Designing an antibody against a four-helix bundle copper-binding protein

An aspartate in a loop between helices is the focus of this site, where it takes hydrogen bonds from a stretch of antibody backbone. It belongs to the target, a four-helix bundle copper-binding protein from the Bacteroidota/Chlorobiota group. All structures and binding effects described here are predictions, and nothing has been measured.

Target sequence: MKPLNNEIQQCIDECNACITAARICLDQHMGEPDMKKCHQLCLDCIALCTACVQMLASQSDYVNRVCAICADLCKACAEECSKFDSEVCKQCAEKCKACAESCAKMAA

Starting antibody Fv: VH: EVQLVESGGGLVQPGGSLRLSCAASGFTLSIYMMNWVRQAPGKGLEWVGFIRDEGSGDTTEYSTSVKGRFTISRDNSKNTLYLQMNSLRAEDTAVYYCARSVRHFSLSFWGQGTLVTVSS VL: DIQMTQSPSSLSASVGDRVTITCRASSSISYLHWYQQKPGKAPKLLIYDTDSLQSGVPSRFSGSGSGTDYTLTISSLQPEDFATYYCQQYSSNVITFGQGTKLEIK

Structure prediction before any mutation:
């Protein structure tokens, strides 16, 4: 079994951290009408980051293109989550920002 | 549907104490920042203080007019916010509102208020 | 502490008029919000973050500004818009309201 390089592993780790933070944010604030856009972006991030993790691990020929989309989405999610006055939203924003930066490096 | 119901207002003498309650329903109080705002009869709005969500450590901030005399707390098992008011003065006479912050310290949802009158 | 000064203190206007209310901070602030309050009622959030409409607020309300100077505009007054309006700032763990602007029927 061939080990992944450090940049790929870091991107996987950041995507998994983003997935976790986005799920916590969704669960704690579920049903909050002022957070509808935030929650839709969190759901999208969970879905796409999950795909990114799998494709990064298998080093898919499509991974660079998928990471480009993931970077844009995580950036949008981080910006939206940063608007809210709770710790879980702040953590989600931080993790999605880190994920966006790692995914952008993978897309380049 | 979110509801906030204040109670505990009434007439109290200067130097006295009073505890206001704000019962929350339709949401979990502990995961939101909560505020107290007051309005003296015929006057404008004055922020009293806030308590941050539990994840942020339940930290509190107060206006200079009440700092040291008022304490904000909550009881998560009762989903209730409290305002403990000590050393009350005539200028504390007001309708007291509780309000929930969701976004950038904006007060997106308010109770209907409870009147506190401080007079001899 | 940051002081918020609203202008004018009161205003008379007719249905259909365009109204502008200003709010000035004594120094730069992080966030600015606008509220409407009718007699005997709790305040209602109208605009958050300078120019974003709260859900359910009519599009005739708009906000603008930056730094220390902010405005609330009502493009065509309706009978239900006669109320007192407050700006609110947040900066450095402190919330401050303006003194209010009472909007009355002319």
């Amino acid at each position: 079994m061939k080990p992944l390089n450090n940049e790929i592993q870091q991107c996987i780790d950041e995507c998994n951290a983003c997935i976790t933070a986005a799920r916590i944010c969704l669960d704690q604030h579920m049903g909050e009408p002022d957070m509808k856009k935030c929650h839709q972006l969190c759901l999208d991030c969970i879905a796409l980051c999950t795909a990114c993790v799998q494709m990064l691990a298998s080093q898919s020929d499509y991974v660079n293109r998928v990471c480009a989309i993931c970077a844009d989405l995580c950036k949008a999610c981080a910006e939206e989550c940063s608007k809210f006055d709770s710790e879980v939203c702040k953590q989600c924003a931080e993790k999605c920002k880190a994920c966006a930066e790692s995914c952008a490096k993978m897309a380049a | 549907e979110v509801q906030l119901v204040e109670s505990g207002g009434g007439l109290v003498q200067p130097g006295g104490s009073l505890r206001l309650s704000c019962a929350a329903s339709g949401f979990t109080l502990s995961i939101y920042m909560m505020n107290w705002v007051r309005q003296a009869p015929g006057k404008g709005l004055e922020w009293v203080g806030f308590i941050r969500d539990e994840g942020s450590g339940d930290t509190t901030e107060y206006s200079t007019s009440v700092k040291g005399r008022f304490t904000i707390s909550r009881d998560n098992s009762k989903n209730t916010l409290y305002l403990q008011m000590n050393s009350l003065r005539a200028e504390d006479t007001a309708v007291y509102y509780c309000a929930r912050s969701v976004r950038h310290f904006s007060l997106s949802f308010w109770g209907q208020g409870t009147l506190v009158t401080v007079s001899s | 502490d940051i002081q918020m000064t609203q202008s004018p203190s009161s205003l008379s206007a007719s249905v259909g008029d365009r109204v502008t209310i200003t709010c000035r901070a004594s120094s730069s602030i992080s966030y600015l919000h606008w509220y409407q309050q009718k007699p005997g009622k709790a305040p209602k959030l109208l605009i958050y973050d300078t120019d974003s409409l709260q859900s359910g607020v009519p599009s005739r309300f708009s906000g603008s500004g930056s730094g220390t100077d902010y405005t609330l505009t009502i493009s065509s007054l309706q009978p239900e818009d006669f109320a007192t309006y407050y700006c609110q700032q947040y900066s450095s763990n402190v919330i401050t309201f303006g003194q209010g602007t009472k909007l009355e029927i002319k």

HC and LC denote the antibody's heavy and light chains, and numbering is sequential along each chain. At the start, the backbone of HC residues 102 to 105 bonds to target Asp85. HC Ile31, Tyr32 and Arg100 meet the patch formed by target Gln28, His29 and Glu32, while HC Asp53 lies against target Ser86 and Glu87.

Q: Step 1 makes the mutation HC R103Y in CDR-H3. How does an aromatic ring compare with arginine?

A: The variant ranks far worse than the start and is dropped. HC Arg103 hydrogen-bonds to the backbone of target Asp34 and rests against Lys83 and Phe84. With tyrosine, no reliable complex is predicted. The rigid, neutral ring probably cannot reproduce arginine's reach and hydrogen bonding on this acidic surface.

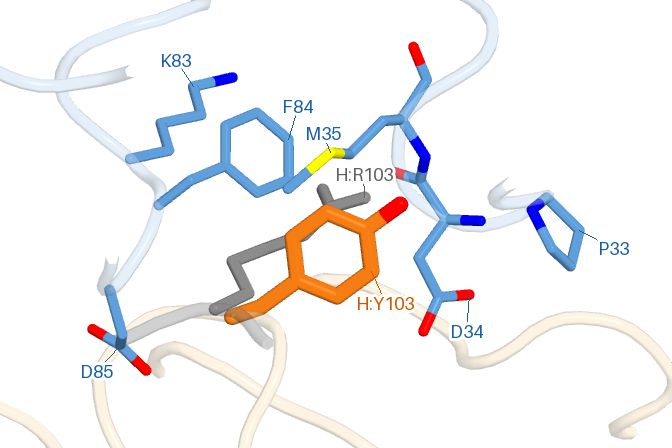
HC R103Y is laid onto the earlier pose near target Asp34, Lys83 and Phe84, with the old side chain gray, the new one orange and target residues blue. Here and below, any dashes link polar atoms that lie close in one sampled model; only those that persist from model to model count as bonds in the text.

Q: What follows from HC G55H, in CDR-H2, in step 2?

A: Predicted binding is sharply reduced, so the start remains the current lead. HC Gly55 only grazes target Glu87, and the histidine variant cannot be placed with confidence. The loop may need glycine's small size or its unusual backbone freedom.

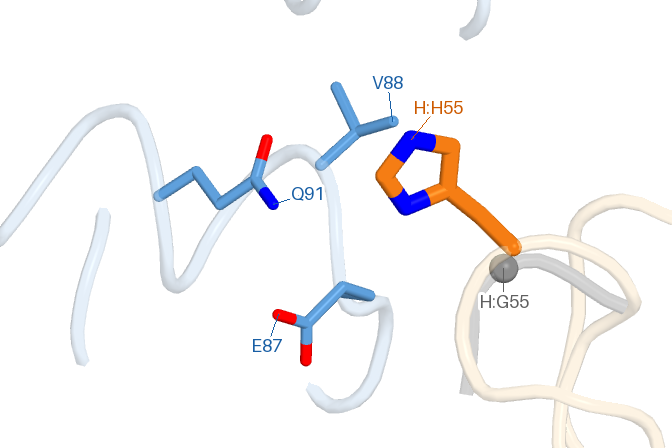
HC G55H is shown with target Glu87, Val88 and Gln91.

Q: Step 3 puts HC H104R into CDR-H3. How does it fare?

A: It ranks better and becomes the current lead. Both residues lie against target Lys83 and use their backbone to bond with Lys83 and Asp85, so the contacts do not explain the gain. Added positive charge near target Asp85 is one possible reason.

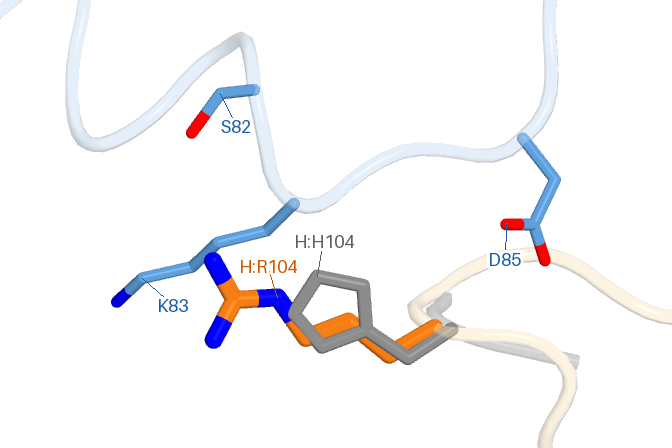
HC H104R is shown with target Ser82, Lys83 and Asp85.

Q: In step 4, HC I31N makes a CDR-H1 position polar. What is the result?

A: The variant scores above the current lead, and the mutation is kept. Isoleucine touches target Gln28 and His29, whereas asparagine stays against Gln28 and hydrogen-bonds to its backbone. Elsewhere, HC Ser108 gains a bond to target Asp34. A polar group plausibly suits the exposed backbone of Gln28 better than a hydrocarbon does.

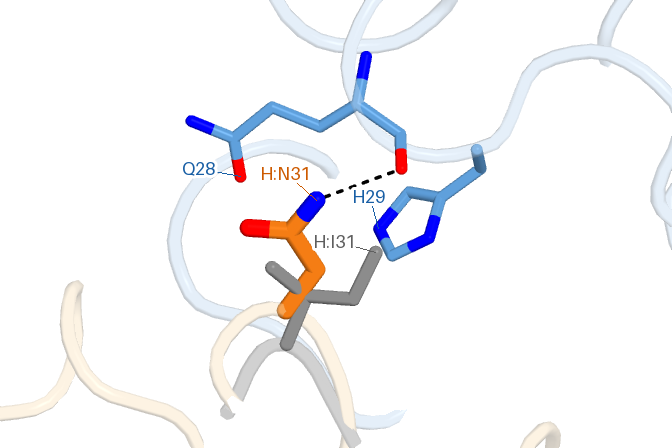
HC I31N appears beside target Gln28 and His29.

Q: Step 5 adds a hydroxyl in CDR-H3 through HC F105Y. Where does it rank?

A: It ranks about level, and phenylalanine stays. Either residue bonds to target Asp85 through its backbone, and the hydroxyl finds no partner on the target.

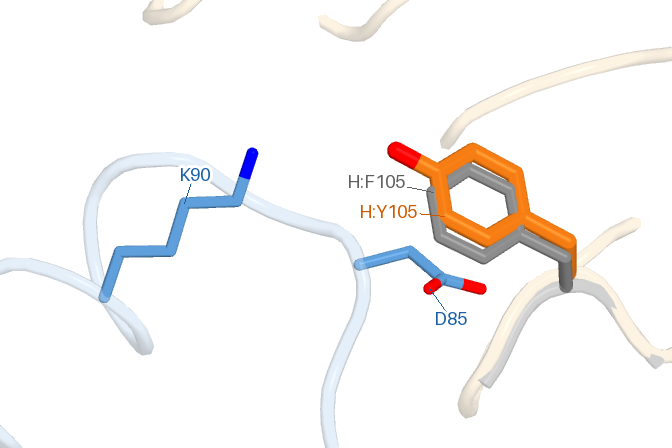
HC F105Y is shown with target Asp85 and Lys90.

Q: Step 6 removes a hydroxyl from CDR-H2 through HC S56A. What happens?

A: Predicted binding is essentially unchanged, and serine is retained. Alanine gives up the hydrogen bond to the backbone of target Glu87, and the bond from HC Ser108 to target Asp34 also disappears. Neither seems to contribute much, perhaps because water readily replaces such bonds.

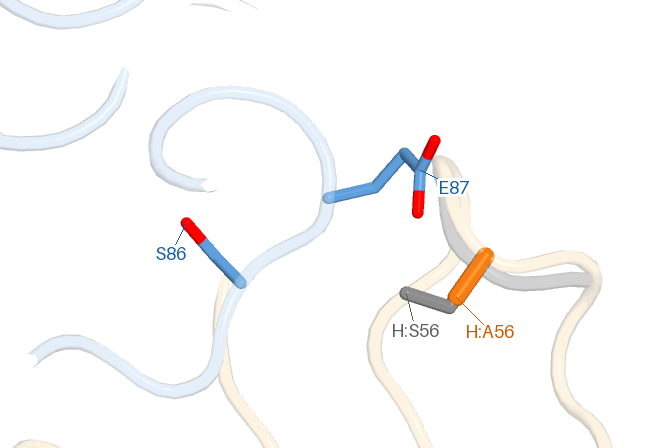
HC S56A appears beside target Ser86 and Glu87.

Q: HC D53E lengthens an acidic CDR-H2 side chain in step 7. How does it compare?

A: It ranks lower and is set aside. Glutamate keeps aspartate's contact with target Ser86 and its hydrogen bond to the Glu87 backbone. HC Ser108 loses its bond to target Asp34, but that carries no evident cost in step 6. The contacts leave the decline unexplained, though fitting an extra methylene may cause strain.

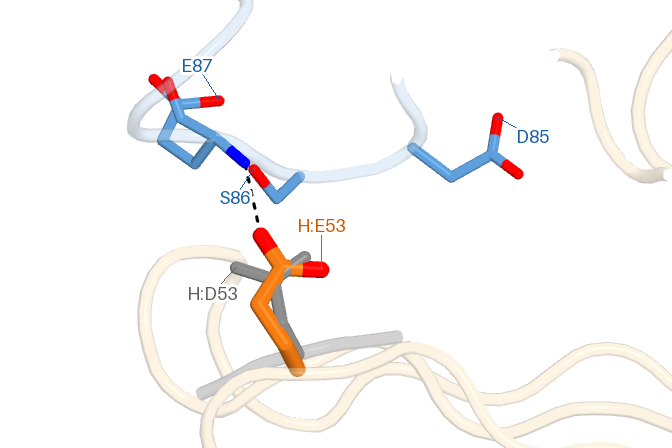
HC D53E is shown with target Asp85, Ser86 and Glu87.

Q: Step 8 trades a CDR-H3 ring for a branched chain with HC F105L. What is the effect?

A: The two designs rank about the same, so the current lead stands. Leucine preserves the backbone bond to target Asp85 and also nestles against that residue. Together with step 5, this suggests that the backbone matters more here than the side chain.

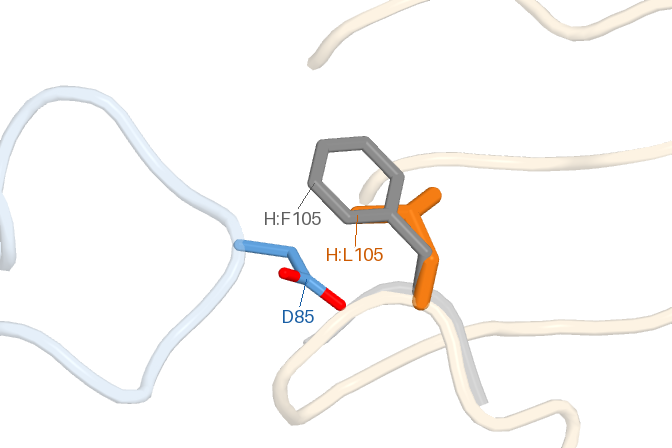
HC F105L appears beside target Asp85.

Q: What does HC Y32T, in CDR-H1, do in step 9?

A: It scores below the current lead and is discarded. HC Tyr32 hydrogen-bonds to target His29 and Glu32 and leans on His29, while threonine makes no lasting contact. HC Val102 also parts from target Met35, and HC Ser108 loses its bond to target Asp34. Threonine has a hydroxyl but is probably too short to deliver it.

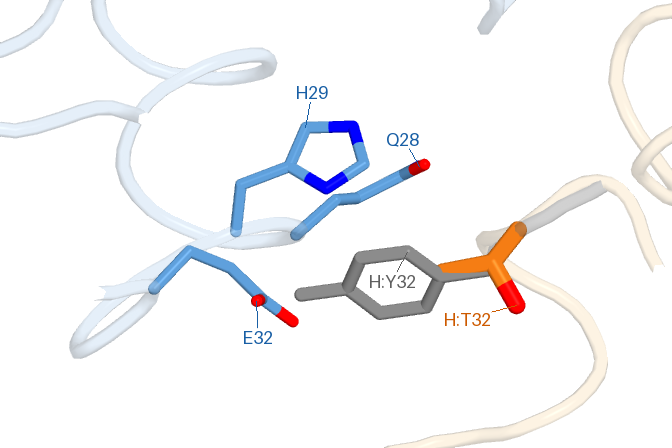
HC Y32T is shown with target Gln28, His29 and Glu32.

Q: Step 10 tries a small neutral residue in CDR-H2, HC D53S. How does it fare?

A: It ranks far lower, and aspartate stays. The prediction gives no dependable arrangement in which to follow the former contacts with target Ser86 and Glu87. Given step 7, the Glu87 backbone seems to favor a carboxylate held at aspartate's length.

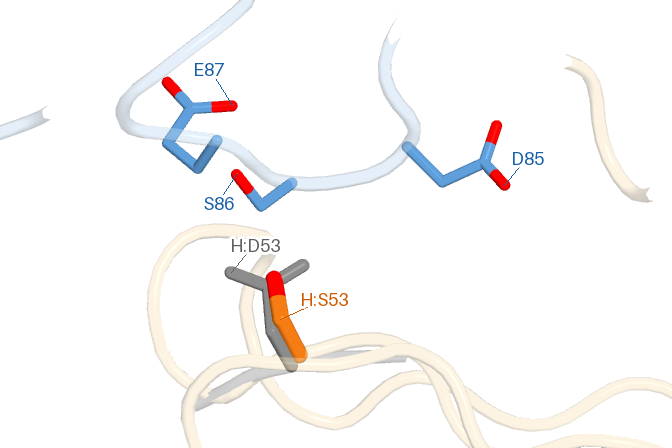
HC D53S is laid onto the earlier pose near target Asp85, Ser86 and Glu87.

Q: In step 11, HC Y32V places a small hydrophobic residue in CDR-H1. What results?

A: Predicted binding is reduced, and the mutation is not kept. Valine merely brushes target His29 and cannot make tyrosine's hydrogen bonds to His29 and Glu32. A new contact between HC Phe105 and target Asp85 apparently does not compensate.

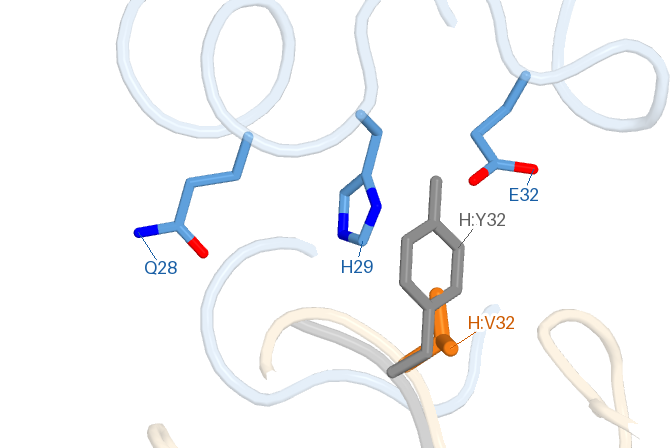
HC Y32V appears beside target Gln28, His29 and Glu32.

Q: Step 12 adds a carbon in CDR-H3 with HC V102I. Where does it rank?

A: It ranks higher and becomes the current lead. Valine touches target Glu32, Met35 and Phe84. Of these, isoleucine keeps only Glu32, along with the backbone bond to Asp85, while HC Phe105 settles against target Asp85. The contacts do not clearly explain the gain, although the larger side chain may seat the loop differently.

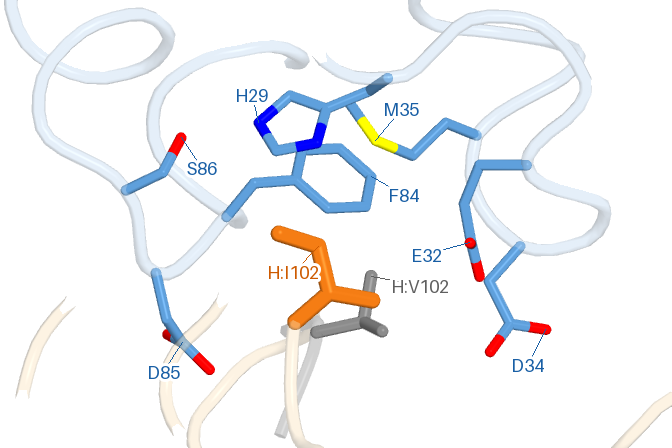
HC V102I is shown with target Glu32, Met35, Phe84 and Asp85.

Q: Step 13 repeats HC Y32T, now alongside HC Ile102. What is the outcome?

A: The variant ranks worse, so tyrosine remains. Threonine loses the hydrogen bonds to target His29 and Glu32 and scarcely reaches His29. HC Ile102 picks up target Met35 and Phe84, while HC Phe105 no longer rests against target Asp85. Tyrosine's reach appears to matter in both backgrounds.

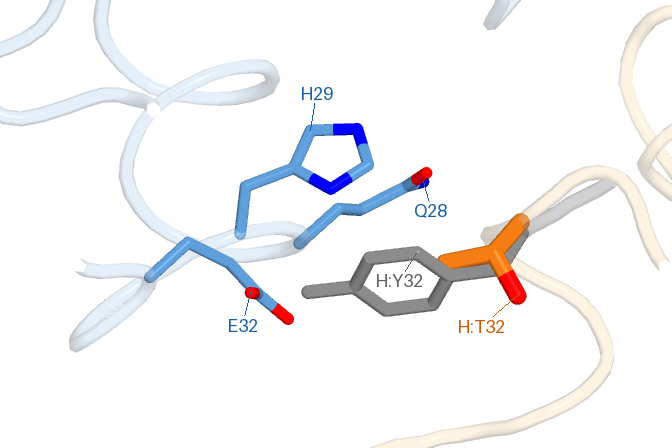
HC Y32T is drawn with target Gln28, His29 and Glu32.

Q: HC R100K exchanges basic residues in CDR-H3 in step 14. How do they compare?

A: Predicted binding is improved, and lysine is carried forward. Both residues form a salt bridge with target Glu32. HC Ile102 gains contact with target Phe84, and HC Tyr32 loses its hydrogen bond to target His29. Lysine's smaller charged group may let its neighbors fit better while preserving the charge pair.

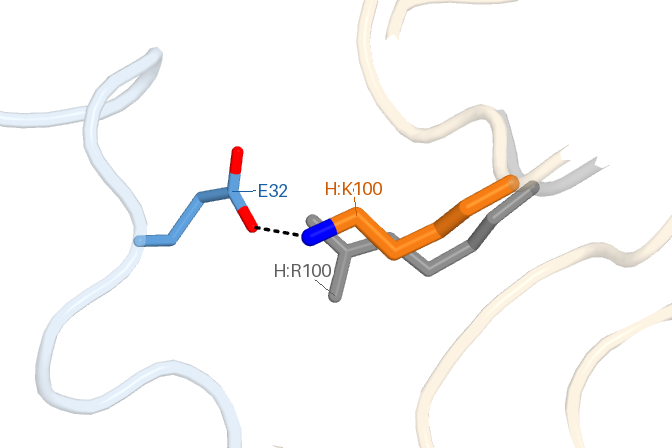
HC R100K appears beside target Glu32.

Q: Step 15 shortens a polar CDR-H1 side chain with HC N31S. What happens?

A: It scores about level with the current lead, which keeps asparagine. Serine likewise touches target Gln28 and bonds to its backbone, suggesting that either small polar residue can fill this role.

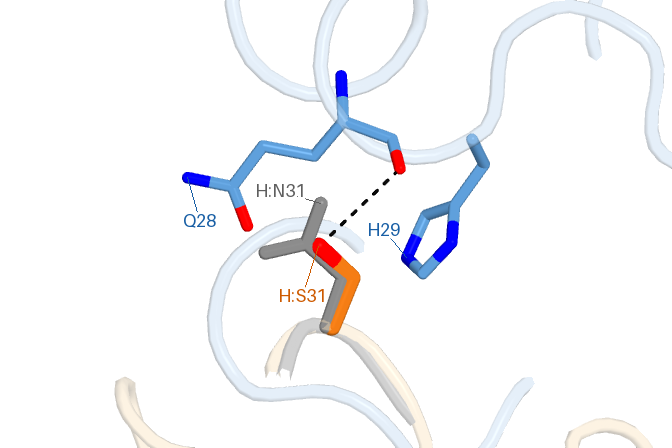
HC N31S is shown with target Gln28 and His29.

The best design overall is the lead from step 14, HC I31N/R100K/V102I/H104R. It ranks far better than the start, and its interface is predicted with confidence.

Final sequence: VH: EVQLVESGGGLVQPGGSLRLSCAASGFTLSNYMMNWVRQAPGKGLEWVGFIRDEGSGDTTEYSTSVKGRFTISRDNSKNTLYLQMNSLRAEDTAVYYCAKSIRRFSLSFWGQGTLVTVSS VL: DIQMTQSPSSLSASVGDRVTITCRASSSISYLHWYQQKPGKAPKLLIYDTDSLQSGVPSRFSGSGSGTDYTLTISSLQPEDFATYYCQQYSSNVITFGQGTKLEIK

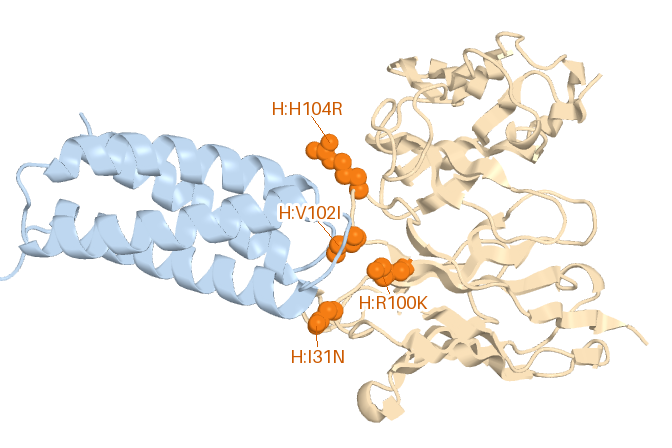
The final complex shows the target in pale blue, the binder in pale orange and the side chains that differ from the start as orange spheres.

The predictions favor a binder whose CDR-H3 backbone, from HC residue 102 to 105, bonds along target Lys83 and Asp85. Within that stretch they prefer isoleucine to valine at 102 and arginine to histidine at 104, while 105 accepts phenylalanine, tyrosine or leucine. Positive side chains suit the nearby acids: HC Lys100 pairs with target Glu32, and HC Arg103 lies against target Phe84 and forms a salt bridge with Asp34. HC Ser108 and LC Gln54 also bond to that aspartate.

Around this core, the predictions favor a small polar residue at HC 31 for the backbone of target Gln28, tyrosine at HC 32 to reach target His29 and Glu32, and aspartate at HC 53 for the backbone of target Glu87. The hydrogen bonds from HC Ser56 and Ser108 appear dispensable. The changes to avoid are shrinking HC Tyr32, lengthening HC Asp53 and, above all, putting serine at HC 53, histidine in place of HC Gly55 or tyrosine in place of HC Arg103.